The starting design is a nanobody (VHH) against a bacterial DUF3461 family protein.

Target sequence: MYETLNELGVSDLDQIERYTLRQEGDEDILKIYFKRKKGELFPHSMKFRHGRSKKMVQVDSGTHKYKEVSEISPTMLKLTQELDQLVHHEENVADFKKRILSDIDHLEKVMKRKLDQLRNDIETLE

Starting nanobody: QVQLVESGGGLVQPRGSLRLSCAASGFSVRLFNMSWYRQAPGKEREMVSTIRSGDGKINYSDSVKGRFTISRDNAKNTVYLHMNSLKPEDTAVYYCNADYGYFQPWGQGTQVTVSS

The two are predicted to dock like this:
Amino acid sequence: MYETLNELGVSDLDQIERYTLRQEGDEDILKIYFKRKKGELFPHSMKFRHGRSKKMVQVDSGTHKYKEVSEISPTMLKLTQELDQLVHHEENVADFKKRILSDIDHLEKVMKRKLDQLRNDIETLE
Amino acid sequence: QVQLVESGGGLVQPRGSLRLSCAASGFSVRLFNMSWYRQAPGKEREMVSTIRSGDGKINYSDSVKGRFTISRDNAKNTVYLHMNSLKPEDTAVYYCNADYGYFQPWGQGTQVTVSS
């Protein structure tokens, strides 16, 4: 079913939380985010770079001028189709901001817990 | 689980040829930027050639351009480096590498020795 994701070596499909896709020059960058494991400070992610397909498009029919343009590759399209079946693509800045703020809150709680533990450990030595 | 295994190295006379293989498991080579690097004793690891996923764009270092050819066989899940017109300065351990997200798998390497 998820042939292209398996070809990437992604084995924990049920742990995929979200993904992002963006263009950088003549490449597409796919980033897959996995659910945070207990005790982790950050969710881990995988980043894949993939060359875009190139197409010659006529800019001026009267002068036989062409311009090279790039488009998403069929492989990357298939990857996003498979990912869309598992999770929602992150679509807007507000949702992204909420996710980042949630990650910050979690980090603060984990760090506070660790610091309190260390302070308590020191006091028991006295 | 993700593994790269280089092979095909050996001792060769100057101007000779060798074909290196990089067999991948746990992922498909067609989906990743694949590279060959080499490291001579006492020197830093240097890029030799790359082949990009998607469009298959190929780059070579200036020192090997015109002599080495990188290729990819998706059916065998293998990347090759065909080395021609070998020189003593090509003597090194050759490594295959994949641009695999947060983890950059390297193989064990294969020794190429060009007699002087």
């Amino acid at each position: 079913m998820y042939e292209t994701l398996n070809e990437l070596g992604v084995s924990d499909l049920d742990q995929i939380e979200r993904y992002t896709l963006r263009q950088e020059g003549d490449e597409d960058i796919l980033k897959i985010y996995f659910k945070r494991k207990k005790g982790e400070l950050f969710p881990h992610s995988m980043k894949f770079r993939h060359g875009r397909s190139k197409k010659m498009v006529q800019v001026d029919s009267g002068t036989h001028k062409y311009k090279e343009v790039s488009e998403i590759s069929p492989t990357m399209l298939k990857l996003t189709q498979e990912l869309d079946q598992l999770v929602h693509h992150e679509e807007n800045v507000a949702d992204f901001k909420k996710r980042i703020l949630s990650d910050i809150d979690h980090l603060e709680k984990v760090m506070k817990r660790k610091l309190d533990q260390l302070r308590n450990d020191i006091e028991t030595l006295e | 689980q993700v593994q790269l295994v280089e092979s095909g190295g050996g001792l060769v006379q100057p101007r000779g040829s060798l074909r290196l293989s990089c067999a991948a498991s746990g992922f498909s080579v067609r989906l990743f930027n694949m590279s060959w690097y080499r490291q001579a004793p006492g020197k830093e690891r240097e890029m030799v050639s790359t082949i990009r996923s998607g469009d298959g764009k190929i780059n070579y270092s200036d020192s090997v351009k015109g002599r080495f050819t990188i290729s990819r066989d998706n059916a065998k899940n293998t990347v090759y480096l065909h080395m021609n017109s070998l020189k003593p300065e090509d003597t090194a351990v050759y490594y295959c590498n994949a641009d695999y997200g947060y983890f950059q798998p390297w193989g064990q390497g294969t020794q190429v020795t060009v007699s002087s």

Residues are numbered sequentially along each chain, without an antibody numbering scheme. All structures and outcomes here are computed predictions, and none has been tested by experiment.

The nanobody's CDR1 loop rests on the target helix carrying Glu7 and Leu8. CDR2 meets the target around His50 and Gly51, reaching Asp26 and Glu27, while CDR3 lies along the target strand at Met46 and Lys47. Each design is compared with the template, the best design so far.

## Positions 53, 55 and 101

Problem: Binder Ser53 hydrogen-bonds to target Arg49, His50 and Gly51, binder Asp55 forms a salt bridge with target Lys54, and binder Gly101 pairs backbones with target Lys47. What follows from Ser53 to Leu, Asp55 to Gly and Gly101 to Tyr?

Solution: Predicted affinity falls, and the model finds no reliable placement. Lost polar contacts or added bulk could be responsible.

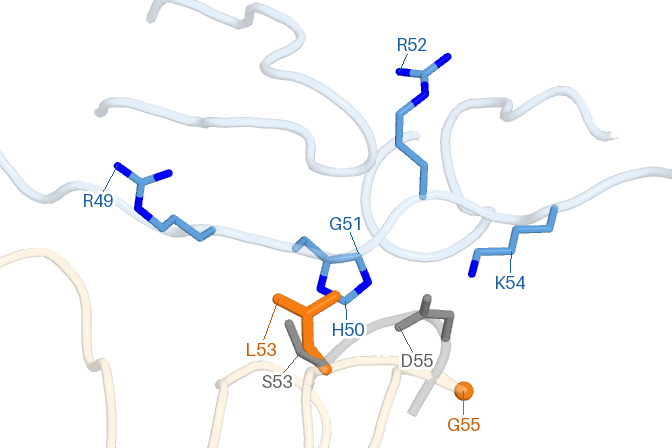
Ser53 to Leu and Asp55 to Gly are overlaid on the template pose near target His50 and Lys54, with old side chains gray, new ones orange and target residues blue. Throughout, dashed lines are the polar contacts of just the one model drawn; only those that persist from model to model count as bonds in the text.

## Position 53

Problem: Binder Ser53 sits against target His50. How does Ser53 to Asp fare alone?

Solution: The design is predicted to bind worse, with no dependable pose. A charge may be costly so close to the target backbone.

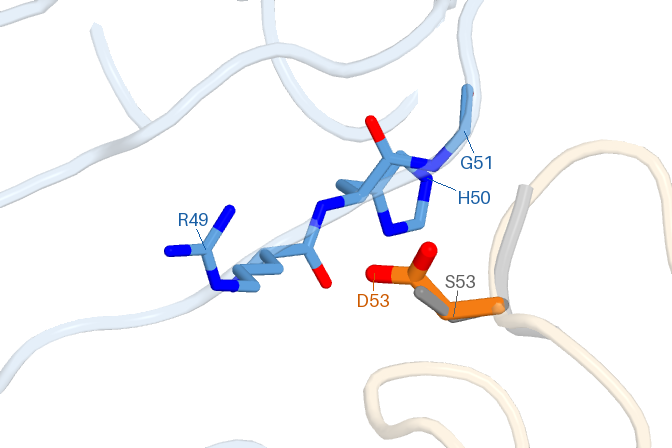
Ser53 to Asp is overlaid on the template pose beside target Arg49, His50 and Gly51.

## Position 32

Problem: Binder Phe32 nestles against target Leu8 and Phe48. What does Phe32 to Asp do?

Solution: Predicted binding is weaker, and the pose is uncertain. This hydrophobic patch probably offers a carboxylate nothing in return for shedding its water.

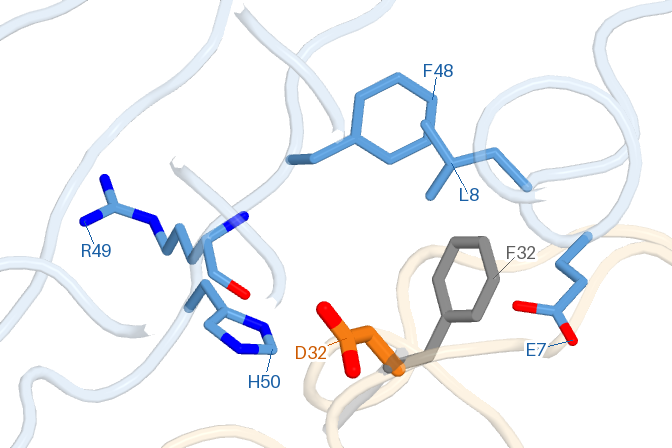
Phe32 to Asp is overlaid on the template pose near target Leu8 and Phe48.

## Positions 28, 32 and 53

Problem: Binder Ser28, Phe32 and Ser53 touch target Glu7, Phe48 and His50, respectively. What about Ser28 to Glu, Phe32 to Ser and Ser53 to Leu?

Solution: The predicted effect is negative, leaving no trustworthy pose. Placing an acid beside Glu7 and removing the aromatic ring are both plausible causes.

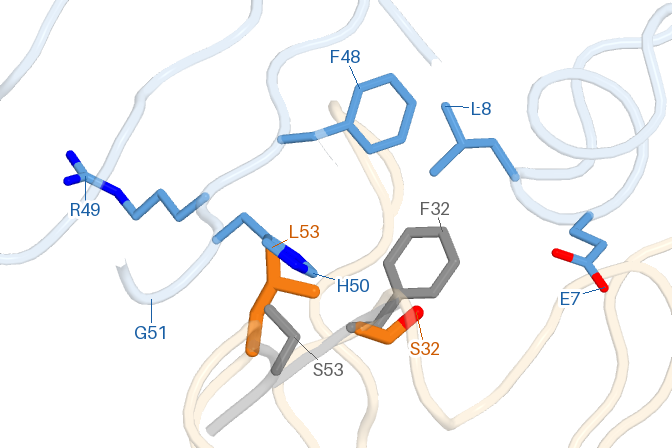
Ser53 to Leu and Phe32 to Ser are overlaid on the template pose near target Leu8, Phe48 and His50.

## Positions 27, 30 and 33

Problem: Binder Arg30 forms a salt bridge with target Glu7, while binder Phe27 and Asn33 only graze the target. What comes of Phe27 to Tyr, Arg30 to Tyr and Asn33 to Ser?

Solution: By the model, this design is less likely to bind. It has no settled pose to reveal which mutation matters.

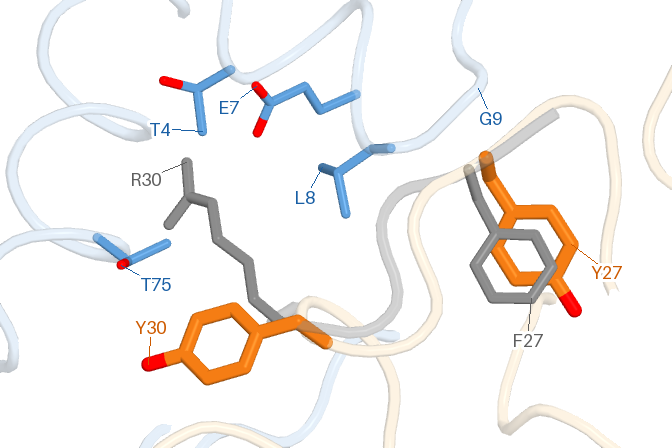
Phe27 to Tyr and Arg30 to Tyr appear with target Glu7, Leu8 and Thr75.

## Positions 52, 54 and 102

Problem: Binder Arg52 pairs with target Asp26, binder Gly54 brushes target His50 and Gly51, and binder Tyr102 contacts target His44 and Ser45. What happens with Arg52 to Lys, Gly54 to Asn and Tyr102 to Leu?

Solution: Predicted affinity falls, and the placement becomes unreliable. Lysine keeps the charge, so arginine's shape, glycine's flexibility or tyrosine's ring may be what is missed.

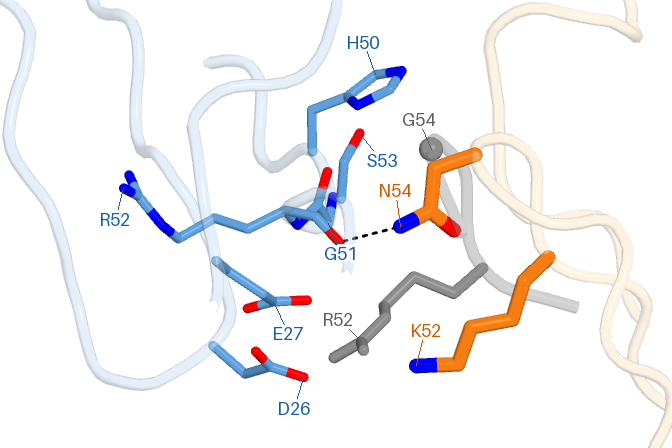
Arg52 to Lys and Gly54 to Asn are shown near target Asp26, Glu27 and Gly51.

## Position 53 again

Problem: Binder Ser53 hydrogen-bonds to target His50 and the backbones of Arg49 and Gly51. What is the effect of Ser53 to Pro?

Solution: Predicted binding is much stronger, and this design becomes the template. Proline gives up the bonds to Arg49 and His50 but keeps the His50 packing and Gly51 backbone bond. Binder Ser28 gains a hydrogen bond to target Glu7, and binder Leu31 gains contacts with target Thr4 and His50, although the Asp55 salt bridge disappears. Proline's compact ring may hold CDR2 in a shape that seats the whole nanobody better.

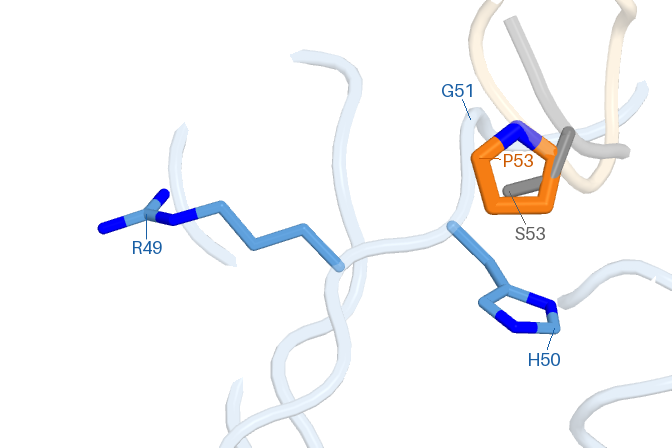
Ser53 to Pro is shown beside target Arg49, His50 and Gly51.

## Positions 33, 53 and 100

Problem: Binder Asn33 has no steady contact, binder Pro53 rests on target His50, and binder Tyr100 touches target Leu8, Gly9 and Met46. How do Asn33 to Thr, Pro53 to Ser and Tyr100 to Asn fare?

Solution: Predicted affinity falls sharply, with no credible pose. Undoing the proline probably contributes, though its share is not isolated.

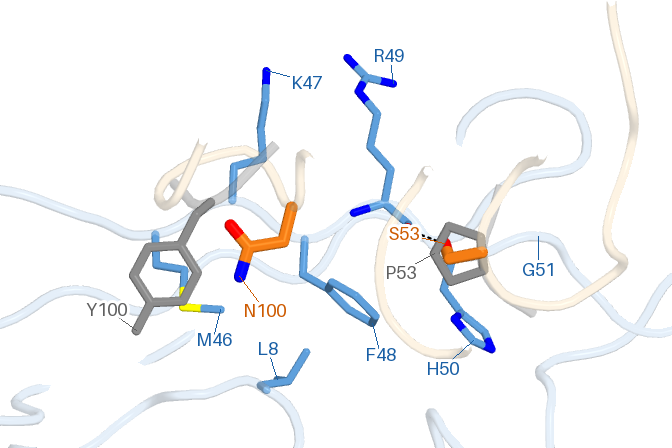
Tyr100 to Asn and Pro53 to Ser appear with target Leu8, Met46 and His50.

## Positions 31, 53 and 57

Problem: Binder Leu31 lies against target Thr4, Glu7, Leu8 and Thr75, binder Pro53 against target His50, and binder Lys57 just reaches target Asp26. What about Leu31 to His, Pro53 to Ile and Lys57 to His?

Solution: The design is predicted to bind far worse and cannot be placed reliably. A more polar residue at 31 or lost rigidity at 53 could explain this.

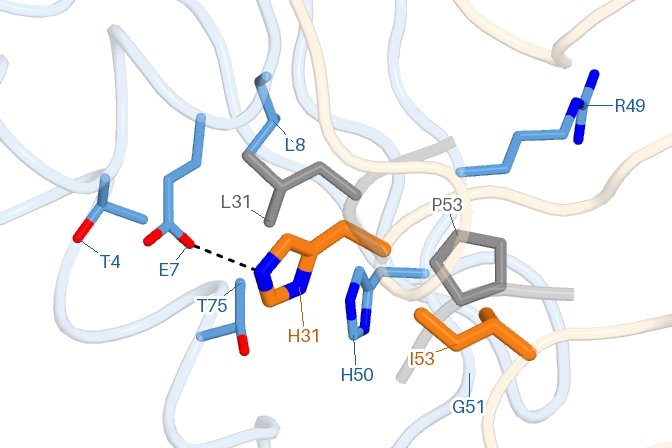
Leu31 to His and Pro53 to Ile are shown near target Leu8, His50 and Thr75.

## Positions 31, 32 and 53

Problem: Binder Leu31 and Phe32 both cover target Leu8, and binder Pro53 meets target His50. What follows from Leu31 to Tyr, Phe32 to Leu and Pro53 to Leu?

Solution: The predicted effect is strongly negative, and no firm pose emerges. All three replacements are largely hydrophobic, suggesting that shape matters too.

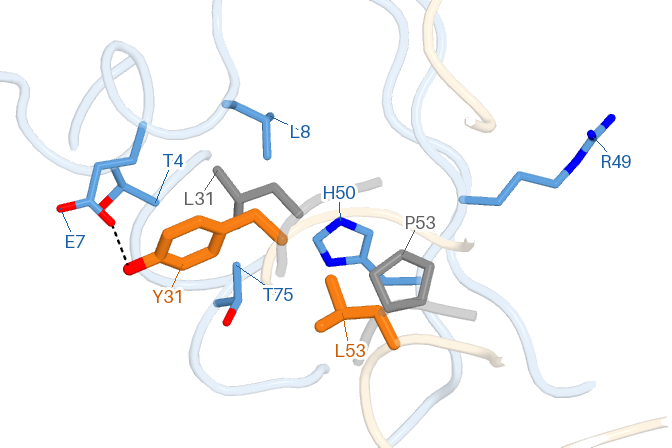
Leu31 to Tyr and Pro53 to Leu appear with target Thr4, Leu8 and His50.

## Position 27

Problem: Binder Phe27 only skims target Glu7, Leu8 and Gly9. What does Phe27 to Thr do alone?

Solution: Predicted binding is much weaker, without a dependable pose. Such light contacts do not explain it, but the ring may support CDR1's shape in this template.

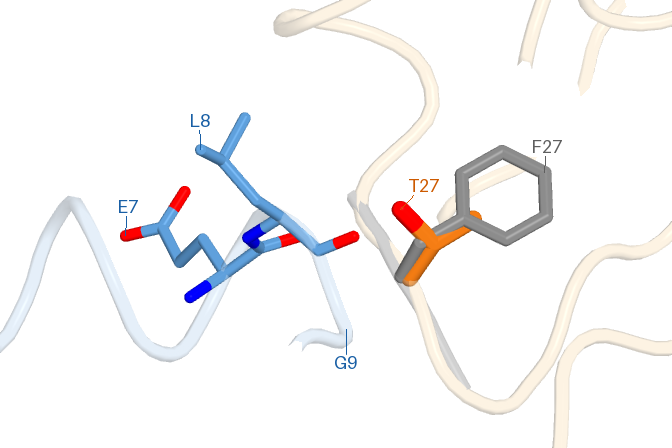
Phe27 to Thr is overlaid on the template pose near target Glu7, Leu8 and Gly9.

## Position 28

Problem: Binder Ser28 hydrogen-bonds to target Glu7 through both side chain and backbone. What changes with Ser28 to Ala?

Solution: Predicted affinity is about the same, and the template stays. Alanine keeps the backbone bond and packing, so the hydroxyl seems dispensable here.

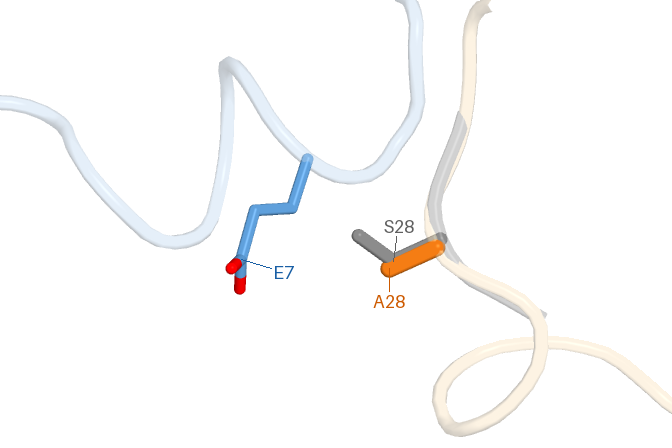
Ser28 to Ala is shown beside target Glu7.

## Positions 26, 30 and 100

Problem: Binder Gly26 grazes target Leu8 and Gly9, binder Arg30 bonds to target Glu7 and Thr75, and binder Tyr100 to the target backbone at Leu8 and Gly9. What comes of Gly26 to Phe, Arg30 to Asn and Tyr100 to Ser?

Solution: This design is far less likely to bind, by the model, and its position is unresolved. Replacing glycine with a bulky ring might distort CDR1, but the mutations cannot be separated.

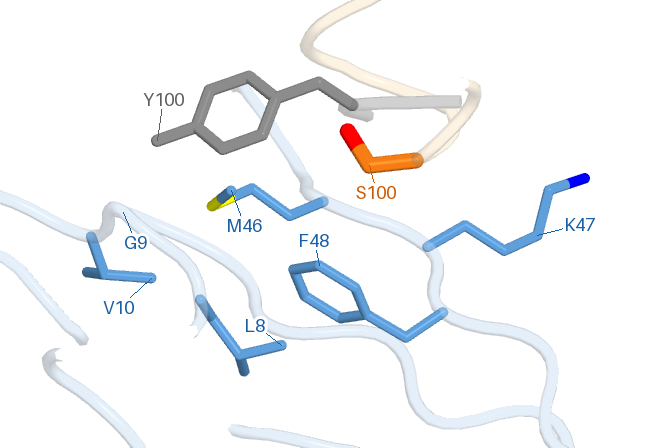
Tyr100 to Ser appears with target Leu8, Gly9 and Met46.

## Positions 27, 30 and 100

Problem: Binder Phe27, Arg30 and Tyr100 surround the target's Glu7 to Gly9 stretch, with a light touch, a salt bridge and hydrogen bonds, respectively. How do Phe27 to Thr, Arg30 to Ser and Tyr100 to Asn fare?

Solution: Predicted affinity rises, making this the template. The pose shifts: Thr27 bonds to the target's Glu7 backbone, Ser30 makes little contact, and Asn100 bonds to the Leu8 backbone and rests on Phe48. Binder Tyr102 gains target Met46 and Lys47, while binder Ser28 and Leu31 lose backbone bonds. Since Thr27 alone was unfavorable, the smaller side chains probably permit the new seating together.

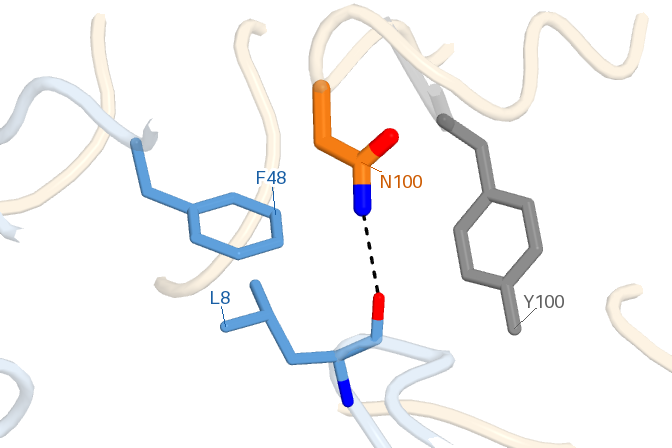
Tyr100 to Asn is shown near target Leu8 and Phe48, with the old binder overlaid on the new pose.

## Position 53 in the shifted pose

Problem: Binder Pro53 still contacts target His50 and Gly51. What happens with Pro53 to Ser?

Solution: The design is predicted to bind worse. Serine adds a bond to Gly51 and CDR3 gains contacts, but binder Leu31 loses target Thr4 and Thr75, and binder Arg52 loses its salt bridge to target Glu27. Proline again appears to help by positioning other residues.

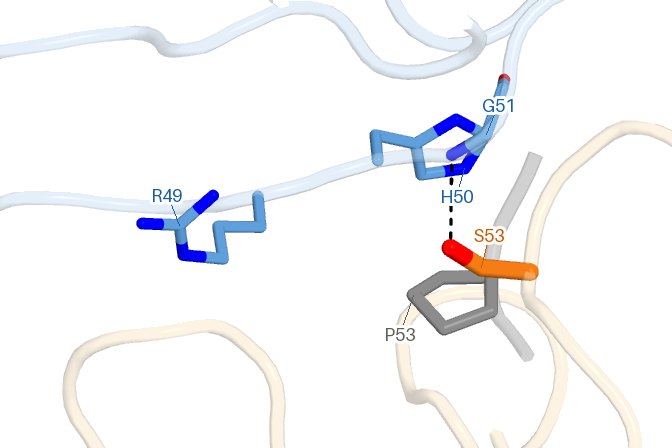
Pro53 to Ser appears with target Arg49, His50 and Gly51.

## Positions 52, 55 and 102

Problem: Binder Arg52 pairs with target Asp26 and Glu27, binder Asp55 with the target's Gly51 backbone, and binder Tyr102 covers target Met46 and Phe48. What about Arg52 to Ile, Asp55 to Ser and Tyr102 to Leu?

Solution: Predicted binding is far weaker, with no reliable pose. Isoleucine cannot form salt bridges and leucine lacks tyrosine's broad face, so either may contribute.

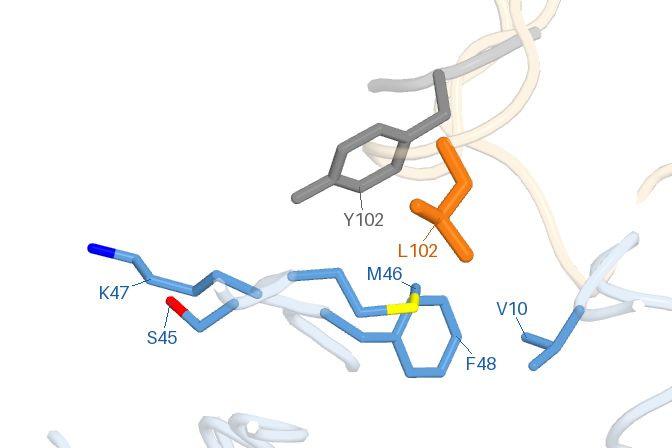
Tyr102 to Leu is shown near target Met46, Lys47 and Phe48.

## Positions 30, 53 and 54

Problem: Binder Ser30 and Gly54 lightly touch target His50 and Thr75, while binder Pro53 sits on His50. What follows from Ser30 to Thr, Pro53 to Phe and Gly54 to Arg?

Solution: Predicted affinity falls steeply, and the pose is uncertain. Two large side chains may crowd this part of CDR2.

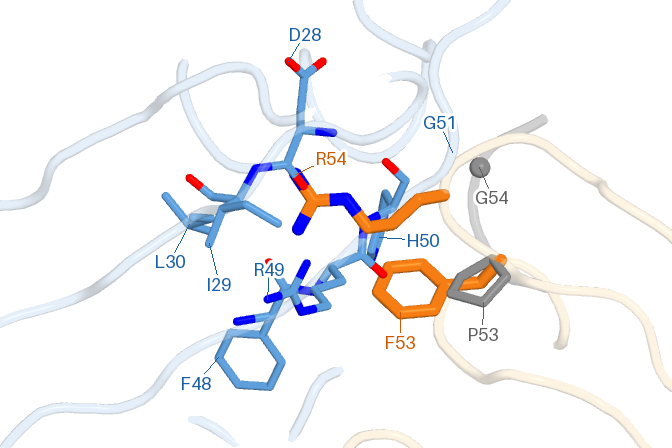
Gly54 to Arg and Pro53 to Phe are overlaid on the template pose near target Arg49, His50 and Gly51.

## What the predictions favor

The best design carries Phe27 to Thr, Arg30 to Ser, Ser53 to Pro and Tyr100 to Asn. It is predicted to bind far better than the start, with moderate confidence in its interface.

Final nanobody: QVQLVESGGGLVQPRGSLRLSCAASGTSVSLFNMSWYRQAPGKEREMVSTIRPGDGKINYSDSVKGRFTISRDNAKNTVYLHMNSLKPEDTAVYYCNADNGYFQPWGQGTQVTVSS

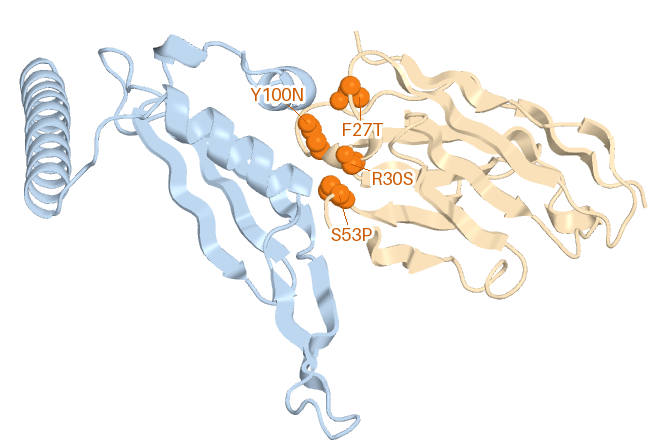
The final complex shows the target in pale blue, the binder in pale orange and side chains that differ from the start as orange spheres.

The predictions most clearly favor proline at binder position 53, against target His50 and Gly51. The best design also sets Leu31 on the target helix, Arg52 and Lys57 against the acidic patch at target Asp26, and Tyr102 over target Met46 and Phe48, though these binder residues were never varied alone. Small polar residues at 27, 30 and 100 are favored as a set, while 28 tolerated alanine in the earlier pose.

The predictions argue against aspartate at 32 or 53, and against threonine at 27 on its own. Bulky residues at 53 and 54 also look risky, though they were tried only alongside other mutations.